Researcher: An arginine on a helix near the N-terminus of the cyanobacterial S23 ribosomal protein sits among exposed hydrophobic side chains. That surface is the target site for an 86-residue minibinder.

The target sequence is: MNQQFSIADRTKALAIRIVKACTFLDEKPGVCRTLSKQLLRSATSIGANVREAQSAQSDKDFLSKLEIALKEERETEYWLEILIESELVEKNKFETLLQETREVGKILVASTRKIKDKINKLN

The starting binder is: METLEEKLKKYASKELLEKAEKIYKESGGKVSLEDLLRWADVNANGHVLFAIPSDIQSSISDELFDEIYDFVSSDEMIELIKKAKQ

The two are predicted to dock like this:
Amino acid sequence: MNQQFSIADRTKALAIRIVKACTFLDEKPGVCRTLSKQLLRSATSIGANVREAQSAQSDKDFLSKLEIALKEERETEYWLEILIESELVEKNKFETLLQETREVGKILVASTRKIKDKINKLN
Amino acid sequence: METLEEKLKKYASKELLEKAEKIYKESGGKVSLEDLLRWADVNANGHVLFAIPSDIQSSISDELFDEIYDFVSSDEMIELIKKAKQ
């Protein structure tokens, strides 16, 4: 089953799933709304920074944008873990978001490692 | 004007094709060279943009994932991706 896709498409799809999850969280009063705001900000920032990396003008700019995306990915993992472990949400739905977030993180780690190696060889 | 098959015959070295076949076998037939060429792109500054579909990524080991990524981002693969997209 061959399917064309980029990290930019994949991180946008994740962001859309998170937007829907945050809409659900916003129906609940109190801490769910607070955590929803944090989750939304960090999760949508992943793809925003990947999109900026697509038009990077240098290796260092490309690395910088991907490192920001990775930091936002780590923060997103944390908010999802908190929601699941505090039992504020149904585990099955939010675990698939966490799994996808972690998979995106692996891609970002691999990409940053490769460009760091390229930059270091040129120095 | 050229088909993908014609471009592979013209531009892909024996060593590249052997690595791609190894990855194909290790992935249980889920990751072919054609798949890698469809899933990867190279921006104007030579940076590789690549992602494996989620269901395939979750089904392979971290070690195979790293091997695929290193292969796709190799200098030879970068040049082949560029030729395939022309």

How do they meet?

Modeller: The structures and outcomes here are all computed predictions, with no experimental testing behind them. The binder's two strands and the loop between them lie against target Q54, A56, D59 and F62. The next loop reaches target F5, I7 and that arginine, R10, while binder helices 4 and 5 follow the target helix from E100 to K114. Mutations are always in the binder, as is any residue not marked as the target's.

Researcher: In helix 4, S54 hydrogen-bonds to target E100 and E103, while Q57 bonds to target R10 and the E103 backbone and rests on target I107. Does S54A/Q57D hurt or help binding?

Modeller: It is predicted to hurt, and no reliable pose emerges. Alanine lacks the hydroxyl, and aspartate probably brings an unwelcome negative charge near the target's glutamates.

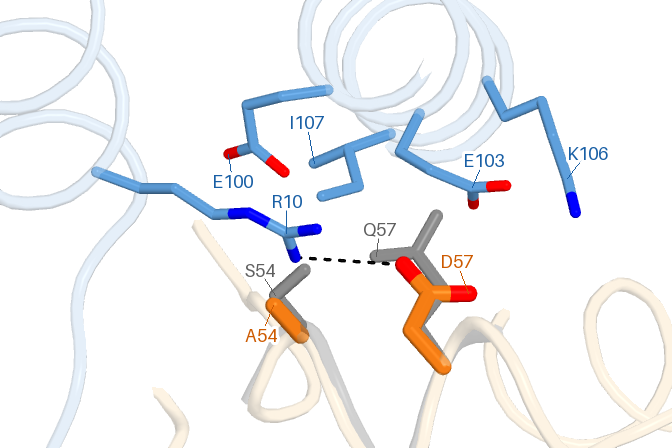
S54A/Q57D near target R10, E100 and E103, with old side chains gray, new ones orange and target residues blue. Only one of the repeated predictions is pictured each time, with dashes for its possible hydrogen bonds; the discussion ignores those that don't recur across predictions.

Researcher: Q57R/F65V changes that glutamine along with a helix 5 phenylalanine lying against target K106 and I107. Briefly, what happens to binding?

Modeller: The prediction is that it suffers. The binder's placement is uncertain, but arginine may be repelled by target R10, and valine would cover less surface than the ring.

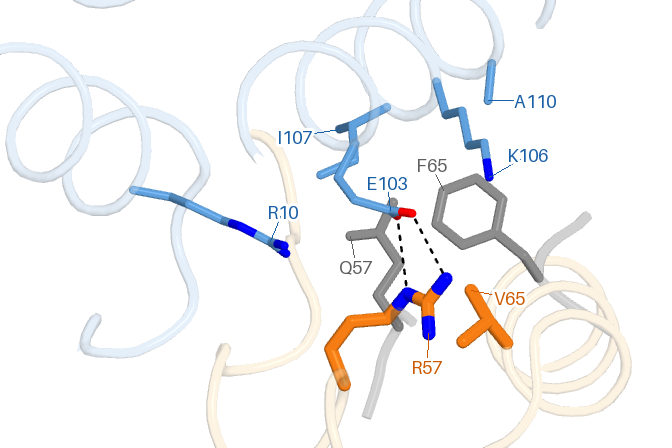
Q57R/F65V beside target R10, E103, K106 and I107.

Researcher: Loop residue A51 touches target F5 and I7, and D66 in helix 5 grazes target R113. Would swapping the current lead for A51T/D66E improve our hit?

Modeller: Yes, a predicted improvement, and it becomes the current lead. T51 keeps alanine's contacts, adds target S6 and hydrogen-bonds to target R10, as S54 now does too. E66 still only grazes target R113. Threonine's compact shape and hydroxyl offer a plausible explanation, though the mutations are not separated.

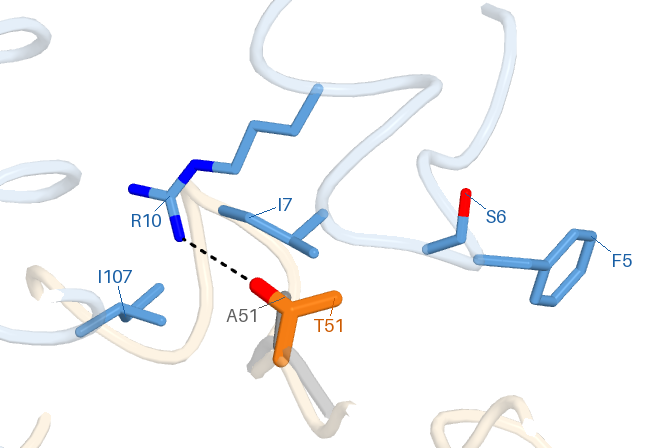
A51T among target F5, S6, I7 and R10.

Researcher: Q57 still bonds to target R10 and E103, and Y69 in helix 5 covers target I107 and A110. How does Q57L/Y69D alter recognition?

Modeller: Modelled recognition worsens sharply, leaving no dependable complex. Leucine cannot make glutamine's hydrogen bonds, and aspartate may be costly beside a nonpolar patch.

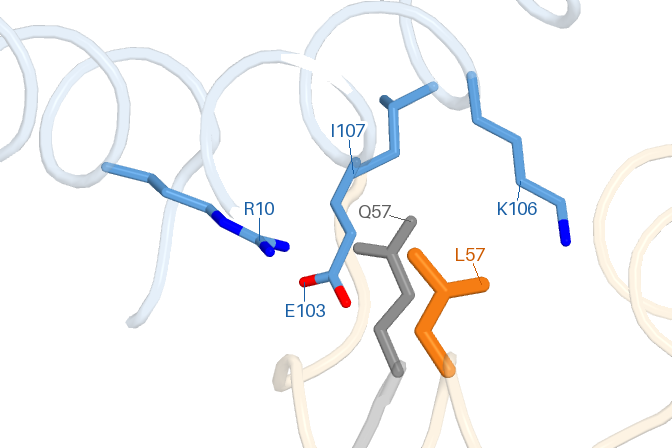
Q57L beside target R10, E103 and I107.

Researcher: S54 now bonds to target R10 and E100, and D62 in helix 5 forms a salt bridge with target K106. Is binding increased, decreased or unchanged with S54D/D62H?

Modeller: Greatly decreased, by prediction. With no trustworthy pose, I can only infer that D54 repels target E100 and that histidine gives up the charge pairing.

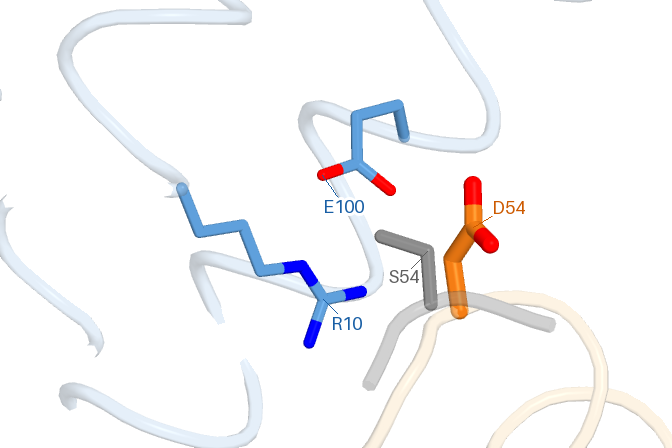
S54D with target R10 and E100.

Researcher: T51 sits on target F5, S6 and I7, and both it and the I52 backbone bond to target R10. Might T51Y/I52D bind more poorly?

Modeller: Yes, poorer binding is expected, and the geometry is unresolved. Tyrosine may crowd the loop, while aspartate removes a hydrophobic side chain that could help hold it in shape.

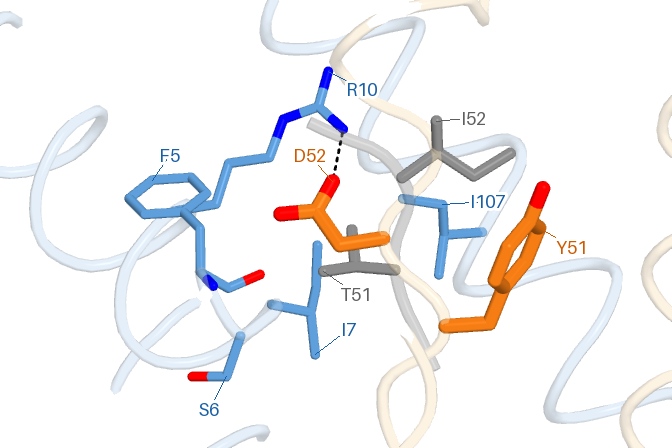
T51Y/I52D near target F5, I7, R10 and I107.

Researcher: L4 in helix 1 has no lasting target contact. H47 in strand 2 bonds to target D59 and touches target S58 and F62. Does L4E/H47Q hurt or help?

Modeller: It helps predicted binding greatly and becomes the current lead. Q47 retains target D59 and F62. Elsewhere, T51 bonds to the target I7 backbone and I52 meets target I107, while the bonds from N45 to target A56 and S54 to target R10 disappear. Glutamine may let the strand settle better, but these contacts do not clearly explain so large a gain, and E4 could contribute.

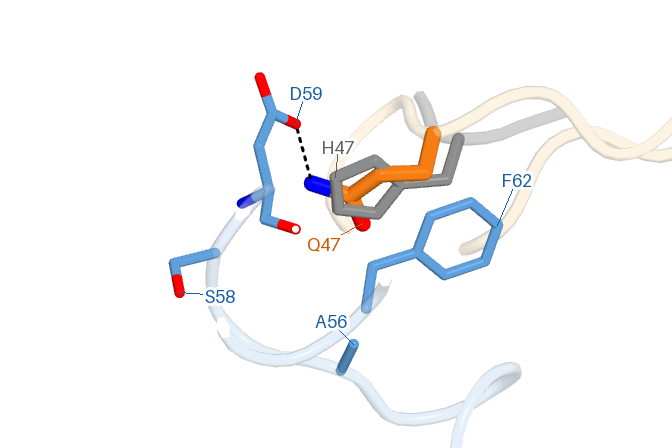
H47Q beside target S58, D59 and F62.

Researcher: T51 now contacts target S6 and I7, and F65 spans target K106, I107 and A110. In brief, T51F/F65L and binding?

Modeller: Severely impaired in the model. F51 touches target F5, S6, I7 and R10 but loses the backbone hydrogen bond, and L65 reaches only target K106. The extra loop packing apparently cannot offset those losses.

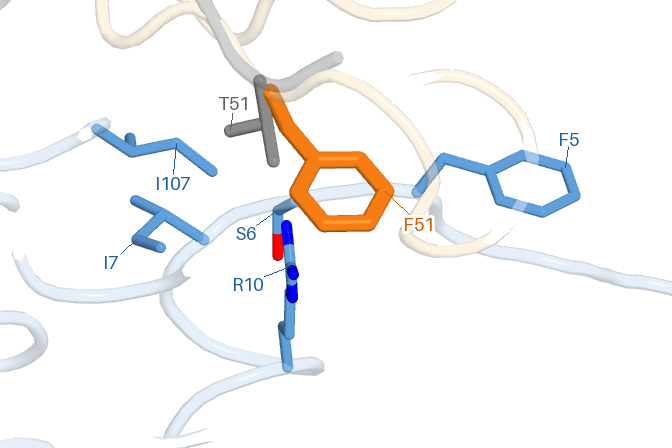
T51F among target F5, S6, I7 and R10.

Researcher: Loop residue N45 bonds to the backbone of target Q57, and Q47 holds target D59 and F62. Would N45S/Q47V improve on the current lead?

Modeller: No, it is a large predicted setback. S45 loses steady contact, V47 merely brushes target Q54, and the binder shifts, forming new backbone bonds with target F5 and I7. The shorter side chains probably cannot anchor the earlier arrangement.

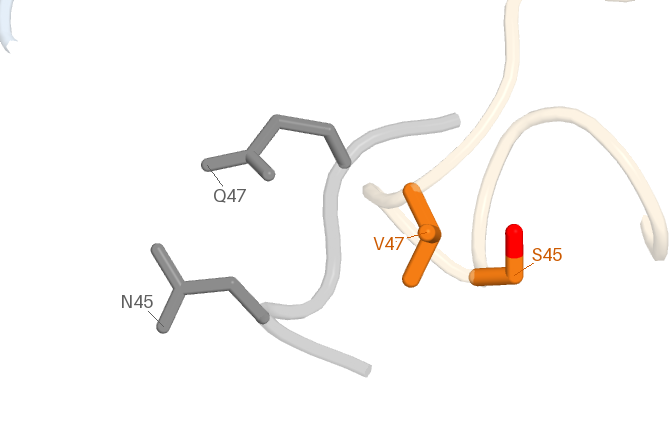
N45S/Q47V, with the old binder superimposed on the new pose.

Researcher: D41 in strand 1 skims target S6, while F65 covers target K106, I107 and A110. What does D41L/F65E do to recognition?

Modeller: Recognition is predicted to become much worse, with no convincing pose. Glutamate might seem a partner for target K106, but it probably replaces the ring's nonpolar packing badly. Leucine's share is unclear.

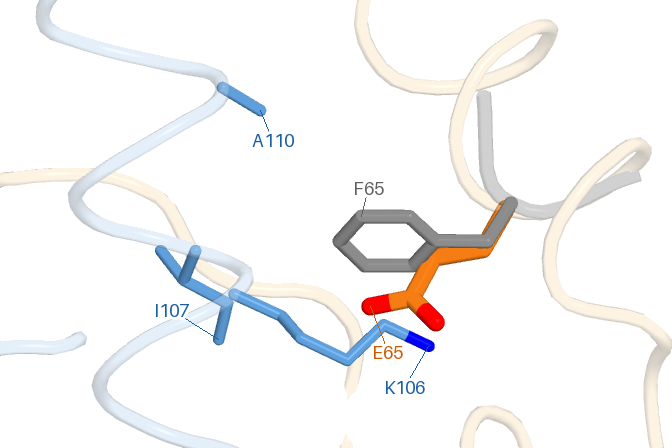
F65E superimposed on the earlier pose, with target K106, I107 and A110.

Researcher: On strand 2, Q47 bonds to target D59, and L49 nestles against target I7 and F62. How would you classify binding for Q47L/L49Y?

Modeller: As strongly decreased in the prediction. No firm placement emerges. Leucine at 47 cannot hydrogen-bond to the aspartate, and tyrosine may be too bulky at 49.

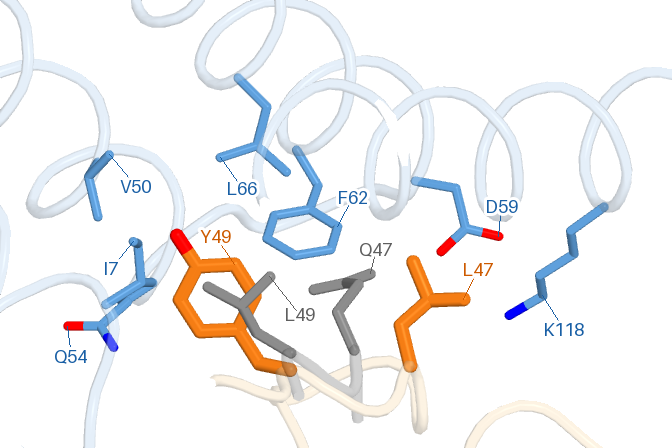
Q47L/L49Y near target I7, Q54, D59 and F62.

Researcher: R38 in helix 3 just reaches target Q4, and F65 lies across target K106, I107 and A110. Should we expect R38S/F65L to bind more poorly?

Modeller: Yes, far poorer binding is expected. S38 has no stable contact, and L65 keeps only target I107, although helix 4 gains hydrogen bonds. Both variants containing F65L cover less of this helix, suggesting that the ring's breadth matters.

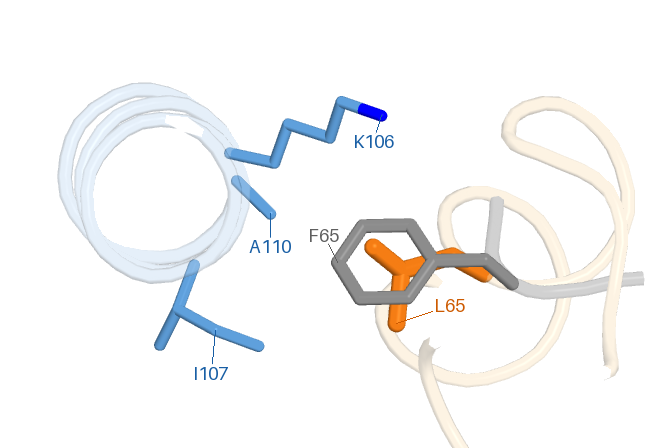
F65L against target K106, I107 and A110.

Researcher: Q47 engages target D59 and F62, and its neighbour V48 scarcely meets target F62. Does Q47V/V48I help or hurt?

Modeller: It hurts computed binding badly. V47 contacts target F62, I115 and K118, I48 has no steady partner, and N43, N45 and L49 lose contacts. Giving up the bond to target D59 again seems a likely cost.

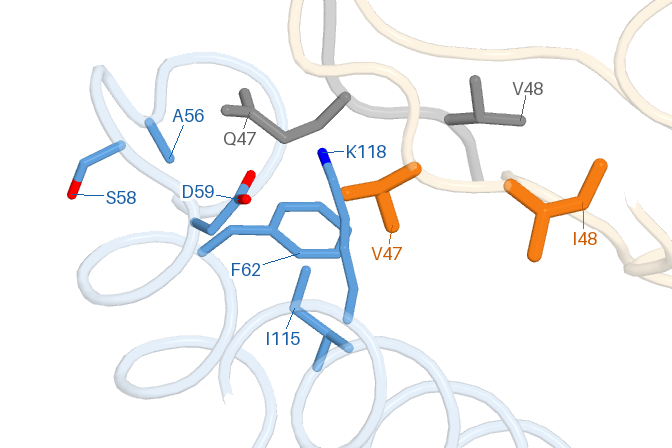
Q47V/V48I with target D59, F62, I115 and K118.

Researcher: D41 only skims target S6, and Y69 rests on target I107 and A110. Briefly, D41E/Y69S and binding?

Modeller: The pair improves predicted binding and becomes the current lead. E41 lies against target Q54 and hydrogen-bonds to it, while S69 only brushes target A110 and K114. R38 gains a backbone-to-backbone bond with target F5, which W39 now touches. Glutamate's extra reach may be responsible, although shrinking residue 69 could also let the binder settle differently.

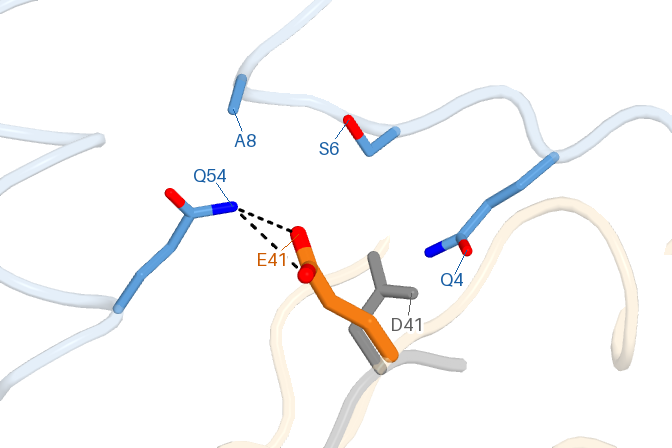
D41E near target Q4, S6, A8 and Q54.

Researcher: E34 in helix 3 has no regular target partner, and binder S58 in helix 4 grazes target Q99 and E103. Would switching to E34L/S58E improve our hit?

Modeller: No, it is predicted to be a lateral change, so the current lead stays. L34 remains unengaged, and E58 presses against target E103. Added packing may balance the repulsion between like charges.

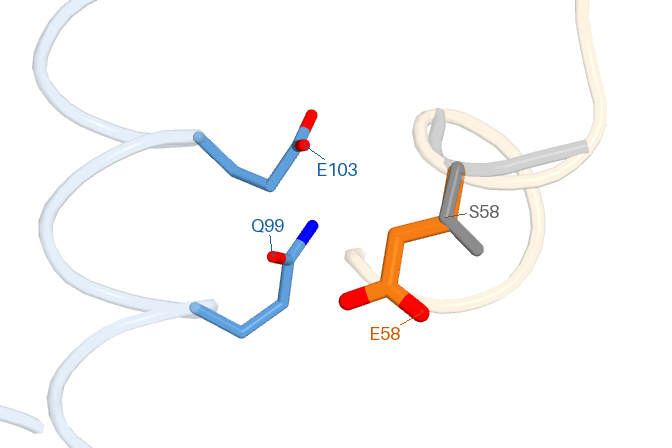
S58E beside target Q99 and E103.

Researcher: A40 in strand 1 lightly touches target Q4, and F65 still covers target K106, I107 and A110. How does A40I/F65W change recognition?

Modeller: It worsens greatly in the model. I40 makes no steady contact, W65 misses target A110, and the R38 bond to target F5 is lost. Either larger side chain could be disturbing the fit.

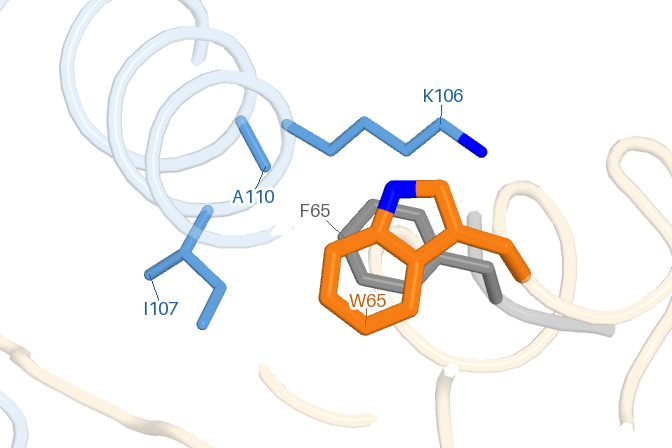
F65W against target K106, I107 and A110.

Researcher: E4 has no persistent target contact, whereas L49 sits among target I7, Q54 and F62. Does E4H/L49G leave binding increased, decreased or unchanged?

Modeller: Predicted binding is much decreased. Neither new residue holds the target, and E41 loses its bond to target Q54. Glycine probably leaves a hydrophobic gap and loosens the strand.

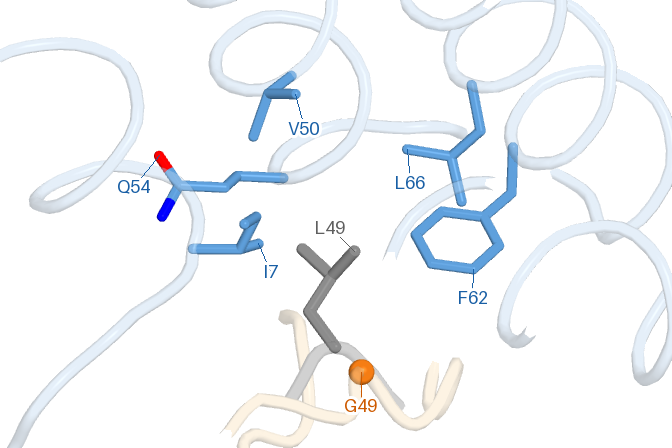
L49G among target I7, Q54 and F62.

Researcher: E4K/L49Y replaces the same residues, including the leucine against target I7, Q54 and F62. Might this variant bind more poorly than the current lead?

Modeller: Yes, poorer binding is expected. K4 stays unengaged, while Y49 contacts target I7, F62 and L66 and bonds to the target Q54 backbone. However, the bonds from E41 to target Q54 and R38 to target F5 vanish, so the ring may fit at its neighbours' expense.

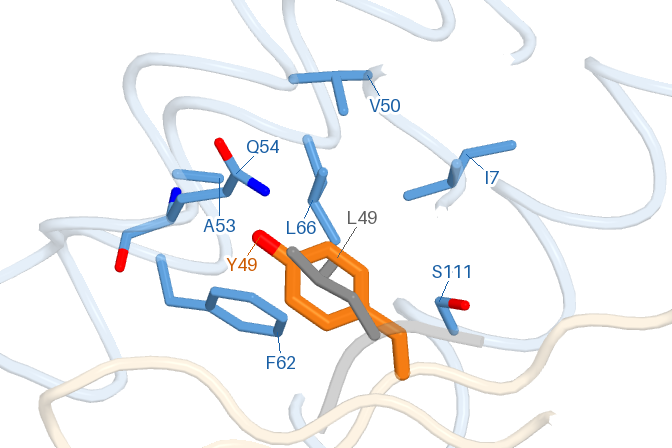
L49Y among target I7, Q54, F62 and L66.

Researcher: N43 in strand 1 bonds to the target A53 backbone and leans on target Q54, while Q47 bonds to target D59. Does N43I/Q47M hurt or help?

Modeller: It is predicted to hurt a great deal. The binder shifts, I43 only grazes target K114, M47 loses steady contact, and R38 and W39 release target F5. The amides likely set the strands' position through hydrogen bonds that these nonpolar side chains cannot supply.

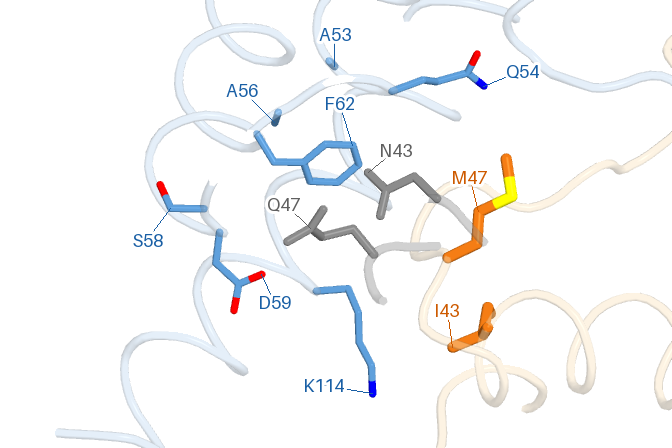
N43I/Q47M near target A53, Q54, D59, F62 and K114.

Researcher: Which design comes out best overall?

Modeller: The one carrying L4E/D41E/H47Q/A51T/D66E/Y69S, which has a confidently modelled interface and is predicted to bind far better than the start.

Its sequence is: METEEEKLKKYASKELLEKAEKIYKESGGKVSLEDLLRWAEVNANGQVLFTIPSDIQSSISDELFEEISDFVSSDEMIELIKKAKQ

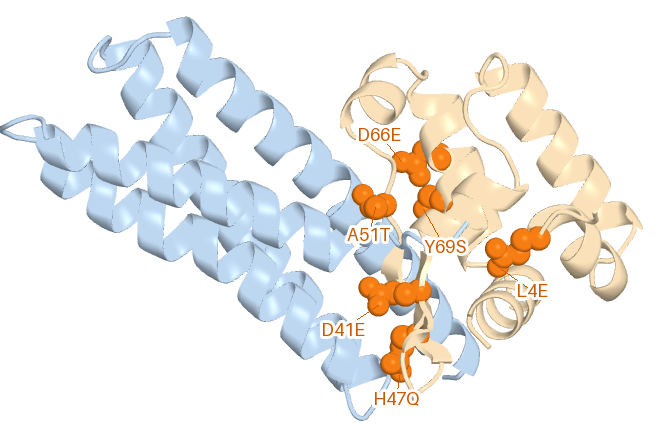
The final complex, with the target pale blue, the binder pale orange and side chains that differ from the start as orange spheres.

Researcher: What does this target want from a binder?

Modeller: Since the mutations come in pairs, individual preferences are inferences. Along the strands, the predictions favor polar side chains around a medium-sized hydrophobic one. E41 bonds to target Q54, N43 and N45 to the target backbone, and Q47 to target D59, while L49 fits between target I7 and F62. Nearby, R38 and W39 hold target F5.

Target R10 is best served by neutral hydrogen-bonding partners: a compact T51, the I52 backbone, S54 and binder Q57. On helix 5, the predictions favor phenylalanine at 65 across target K106, I107 and A110, with D62, E66 and D70 pairing with target K106, R113 and K114 respectively. Position 69 can do without its ring, and 34 and 58 appear tolerant.

The predictions argue against nonpolar replacements at 43 or 47, glycine or tyrosine at 49, aromatics at 51, aspartate at 54, and exchanging Q57 or F65. They favor side chains that fit while preserving their neighbours' hydrogen bonds.